Student: The target is a GIY-YIG domain-containing protein: MEEKKETIQKNYTYILKCSDGTLYTGWTNDLTKRLKAHNDGRGARYTKTRRPVALAYYESFCSKEEAMRREYEIKHLTRKEKEKLIQNQKENPA

The starting antibody Fv, numbered sequentially along each of its heavy (HC) and light (LC) chains, is: VH: QVQLVQSGAEVKKPGASVKVSCKAFGYTFGYAPLHWVRQAPGQGLEWVGWIRLFYGSTRYAQKFQGRVTMTRDTSISTAYMELSRLRSDDTAVYYCARQSLQGVMMLYSWGQGTMVTVSS VL: DIQMTQSPSSVSASVGDRVTIACQASQYVSDEVNWYQQRPGKAPQLLIYKASTLYSGVPSRFSGSGSGTDFTLTINSLQPEDFATYYCQQVLYYPPTFGGGTKLEIK

Tutor: Every structure and binding outcome here is predicted rather than measured.

Student: HC Leu101 packs against target Glu59, and its backbone hydrogen-bonds to target Ser60 and Ala94. Is HC L101N beneficial for binding?

Tutor: No, it is predicted to be detrimental, so the start remains the incumbent, our best design so far. No reliable pose emerges. A polar amide may be costly to bury beside those backbone bonds.

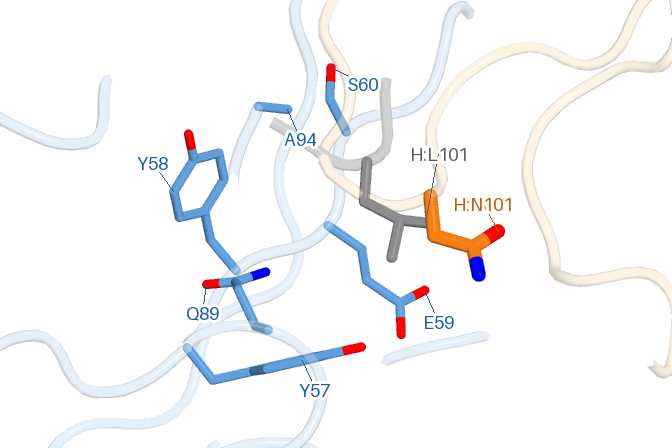
HC L101N near target Glu59, Ser60 and Ala94, with the old side chain gray, the new one orange and target residues blue. These views use one predicted model apiece and draw its polar contacts as dashes; a bond that most other predictions lack is treated as absent in the text.

Student: LC Pro96 rests against target Ile8. Is LC P96I an improvement or a regression?

Tutor: A predicted regression, with the binder's placement uncertain. Proline's ring probably shapes CDR-L3 around target Ile8 in a way that isoleucine, though also hydrophobic, cannot.

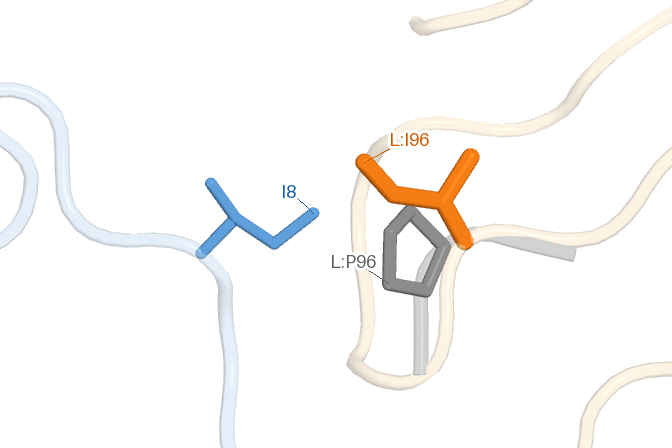
LC P96I beside target Ile8.

Student: HC Gln102 packs against target Tyr58 and hydrogen-bonds to it and to the target's Pro93 backbone. LC Tyr94 lies along target Glu6, Thr7 and Ile8, pairing backbones with Glu6. Does HC Q102W + LC Y94R at least equal the incumbent?

Tutor: No, its predicted binding falls short, and its contacts cannot be assigned. Tryptophan may crowd the site, or arginine may lose the aromatic packing, but neither edit is tested alone.

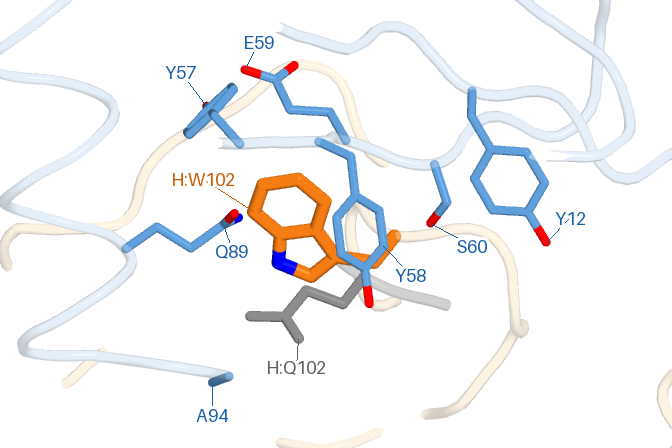
HC Q102W, laid onto the earlier design's pose, near target Tyr58 and Gln89.

Student: HC Tyr55 leans on target Arg69 and hydrogen-bonds to target Glu73. Is binding diminished by HC Y55H?

Tutor: No, predicted binding is undiminished, though a tie leaves the incumbent in place. Histidine keeps the packing but loses the hydrogen bond, suggesting that this bond is dispensable.

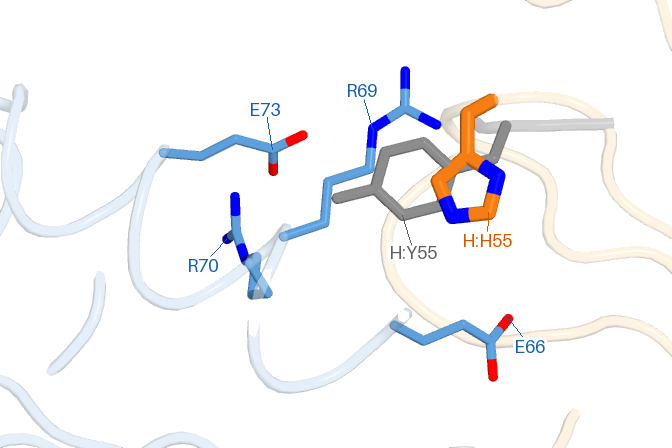
HC Y55H near target Arg69 and Glu73.

Student: HC Gly103, in CDR-H3, hydrogen-bonds through its backbone to target Ser60. Can HC G103V be regarded as beneficial?

Tutor: Yes, the predicted benefit is large, and this becomes the incumbent. Valine only grazes target Ser60. HC Gln102 trades its bond to the target's Pro93 backbone for one to target Gln89, and LC Val91 loses its backbone bond to target Lys10. These shifts do not readily explain the gain; replacing flexible glycine may steady the loop.

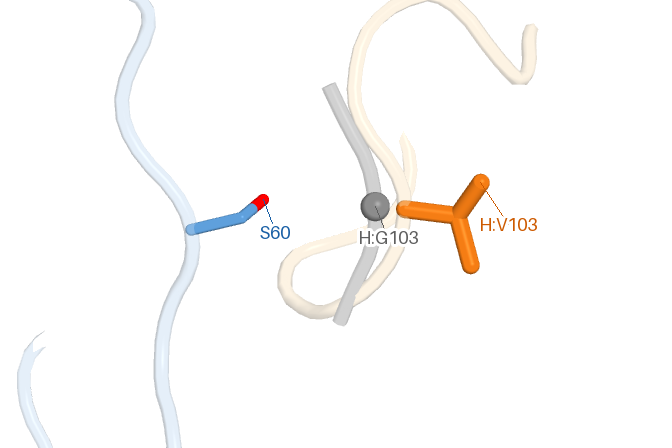
HC G103V beside target Ser60.

Student: HC Leu101 still touches target Glu59 and makes backbone bonds with target Ser60. Is HC L101A an improvement or a regression?

Tutor: Neither; it is predicted to perform on par. Alanine gives up the packing but keeps the backbone bonds, which seem to matter more. Asparagine's trouble may therefore be polarity, although that variant also lacks HC Val103.

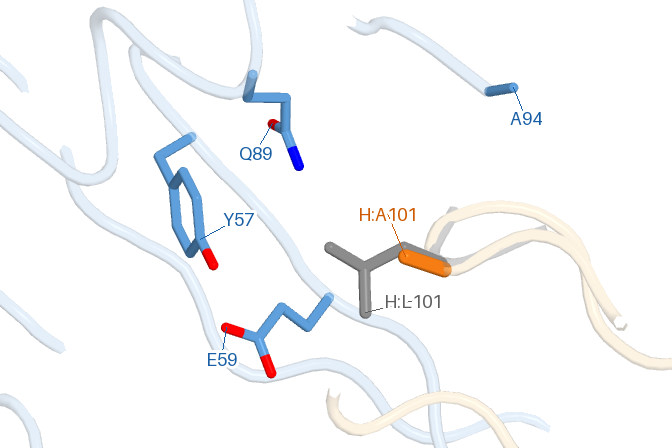
HC L101A near target Glu59 and Ala94.

Student: HC Arg52 contacts target Phe61 and Glu66, forming a salt bridge with the latter. LC Tyr93 lies against target Lys5 and Thr7. I need something as good as the incumbent. Does HC R52K + LC Y93Q clear that bar?

Tutor: Yes, it matches it in the predictions. Lysine keeps the salt bridge but loses target Phe61, while glutamine retains only target Lys5. HC Val104 gains packing with target Ser60 and Phe61 and a backbone bond to that serine. The conserved charge and added contacts may offset the losses.

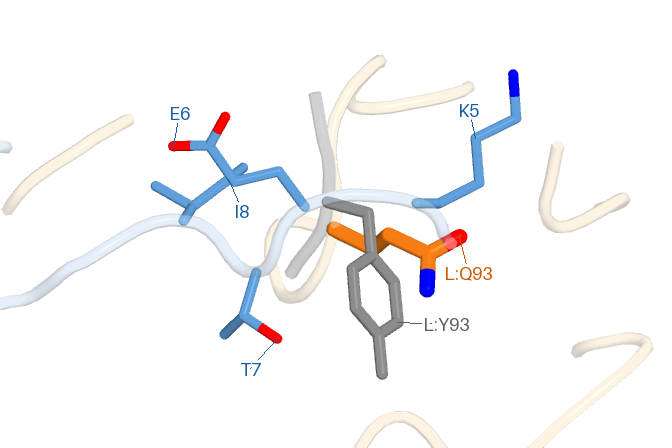
LC Y93Q near target Lys5 and Thr7.

Student: HC Tyr27 just brushes target Asn88. Does HC Y27R diminish binding?

Tutor: No, computed binding holds level. Arginine makes only glancing contact with target Asn92 and Ala94, so this position seems peripheral.

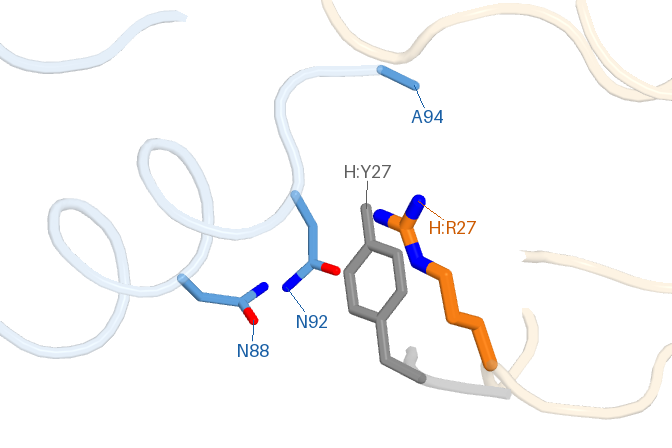
HC Y27R near target Asn88, Asn92 and Ala94.

Student: HC Met105 sits against target Ile8. Does HC M105I help engage the target?

Tutor: No, it is predicted to be strongly detrimental, leaving no dependable pose. Flexible methionine may fit against target Ile8 where the shorter isoleucine, branched near the backbone, cannot.

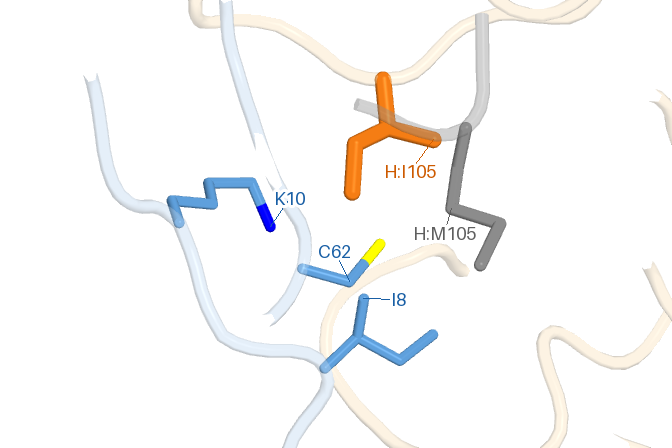
HC M105I, laid onto the earlier design's pose, near target Ile8, Lys10 and Cys62.

Student: HC Phe29, in CDR-H1, has no consistent target contact. Is HC F29S a step forward or back?

Tutor: A large predicted step forward, so it joins HC G103V in the incumbent. Serine has no consistent contact either, and LC Lys50 now sits near target Lys10, a like-charge pairing unlikely to help. The contacts do not explain this result; perhaps removing the ring lets the loop settle differently.

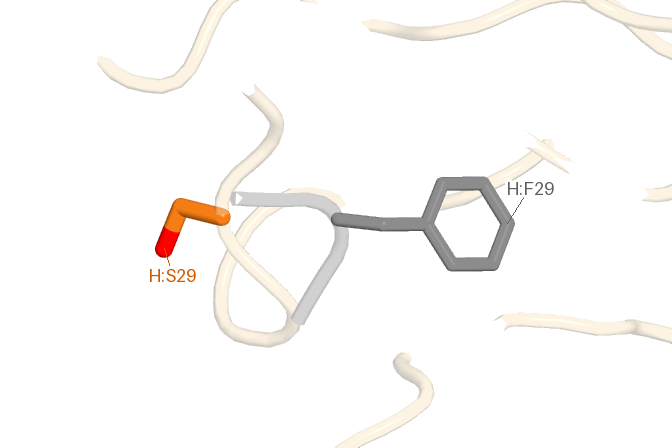
HC F29S, with no target residue close enough to draw.

Student: HC Leu53 and Phe54, in CDR-H2, also lack lasting target contacts. Is HC L53P+F54A at least as good as the incumbent?

Tutor: Yes, it is predicted to surpass it, and both edits are carried forward. Neither new residue holds onto the target, and HC Tyr31 loses packing with target Phe61. The benefit may come indirectly from a stiffer, less bulky loop, but neither edit can take the credit alone.

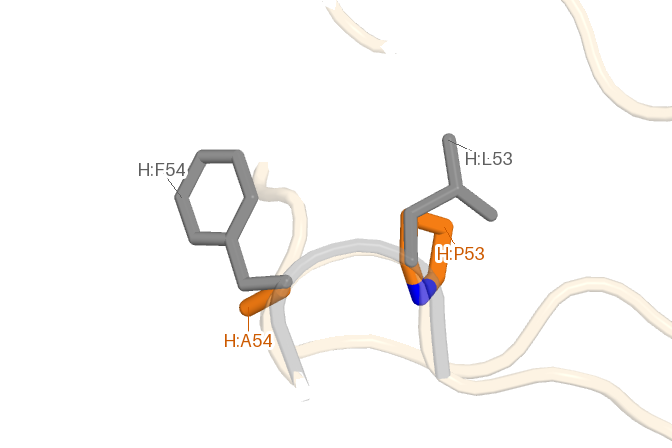
HC L53P+F54A, with no target residue near enough to show.

Student: HC Tyr31 packs against target Arg70 and hydrogen-bonds to it and to target Glu73. HC Arg59 forms a salt bridge with target Glu6. Is binding weakened by HC Y31Q+R59Y?

Tutor: No, modelled binding is about the same. Glutamine lies against target Glu59, Phe61 and Arg70, while tyrosine touches and hydrogen-bonds to target Glu6. HC Arg52 loses its packing with target Glu66. The new contacts plausibly compensate for the old.

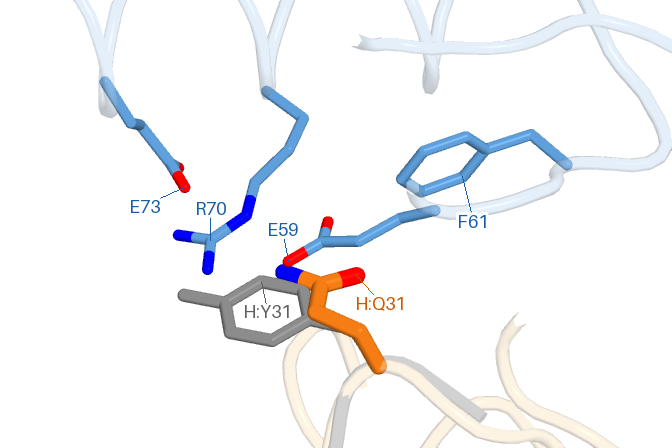
HC Y31Q near target Glu59, Phe61, Arg70 and Glu73.

Student: HC Val104 rests on target Lys10. Is HC V104L beneficial?

Tutor: No, it is predicted to be inconsequential. Leucine also reaches target Ser60, Phe61 and Cys62, and HC Gln102 gains a backbone bond to that serine. However, HC Leu101 loses some backbone bonding and LC Pro96 leaves target Ile8, so gains and losses may cancel.

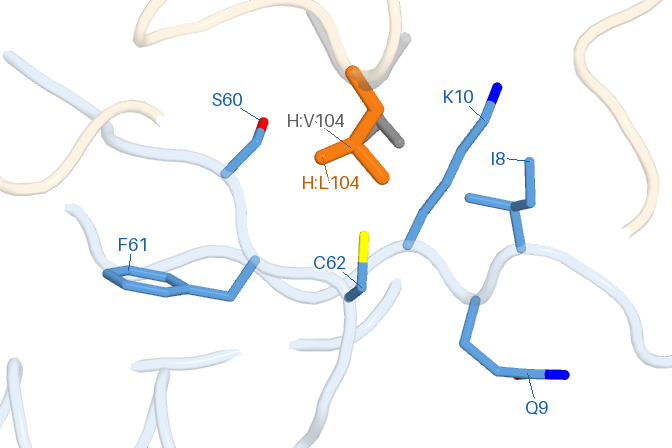
HC V104L near target Lys10, Ser60, Phe61 and Cys62.

Student: At that same contact with target Lys10, is HC V104I an improvement or a regression?

Tutor: Neither; predicted binding is on par. Isoleucine reaches the same target residues as leucine, and LC Pro96 again loses target Ile8. Extra bulk here seems only to redistribute the packing.

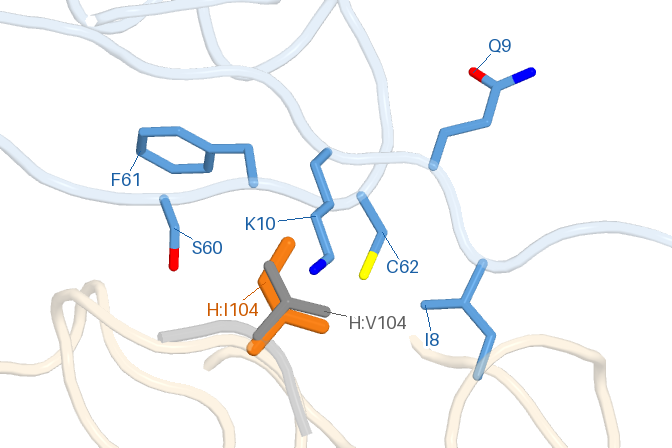
HC V104I near target Lys10, Ser60, Phe61 and Cys62.

Student: HC Tyr27 now packs against target Asn88 and Asn92. Does HC Y27T measure up to the incumbent?

Tutor: Yes, it is predicted to match it. Threonine keeps only target Asn92. As with arginine here, the result suggests that the ring is unnecessary.

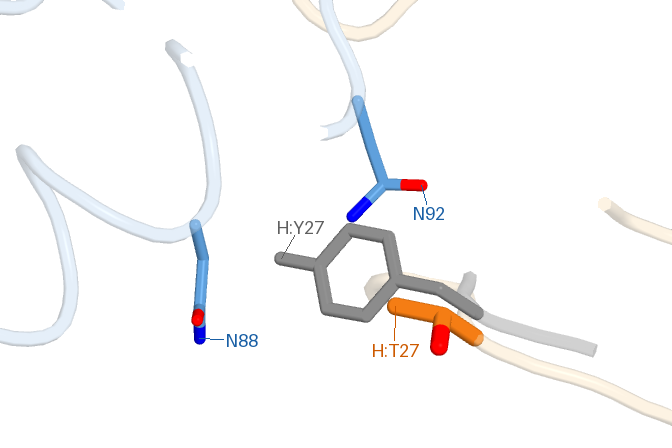
HC Y27T near target Asn88 and Asn92.

Student: Which design ranks best overall?

Tutor: HC F29S+L53P+F54A+G103V, with the LC unchanged. It has a confidently modelled interface and is predicted to bind far better than the start: VH: QVQLVQSGAEVKKPGASVKVSCKAFGYTSGYAPLHWVRQAPGQGLEWVGWIRPAYGSTRYAQKFQGRVTMTRDTSISTAYMELSRLRSDDTAVYYCARQSLQVVMMLYSWGQGTMVTVSS VL: DIQMTQSPSSVSASVGDRVTIACQASQYVSDEVNWYQQRPGKAPQLLIYKASTLYSGVPSRFSGSGSGTDFTLTINSLQPEDFATYYCQQVLYYPPTFGGGTKLEIK

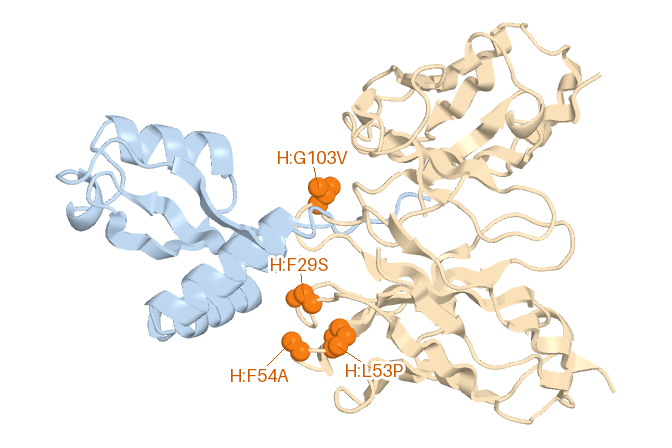
The whole final complex, with the target pale blue, the binder pale orange and side chains that differ from the start as orange spheres.

Student: What does this target want from a binder?

Tutor: The predictions favor backbone pairing along two stretches: HC Leu101 with target Ser60, and LC Leu92 and Tyr94 with target Ile8 and Glu6, respectively. They favor HC Met105 and LC Pro96 as nonpolar partners for target Ile8. The best design also places HC Gln102 against target Tyr58 and Gln89, and offers target Glu66 a positive charge at HC 52, where lysine appears to serve as well as arginine.

The predicted gains come from residues with little or no target contact, possibly through loop shape: valine at HC 103, serine at HC 29, and proline with alanine at HC 53 and 54. HC 27, 31, 55, 59 and 104 and LC 93 tolerate the alternatives tried, and HC 101 accepts alanine. The predictions argue against asparagine at HC 101, isoleucine at HC 105 or LC 96, and the combination HC Q102W + LC Y94R.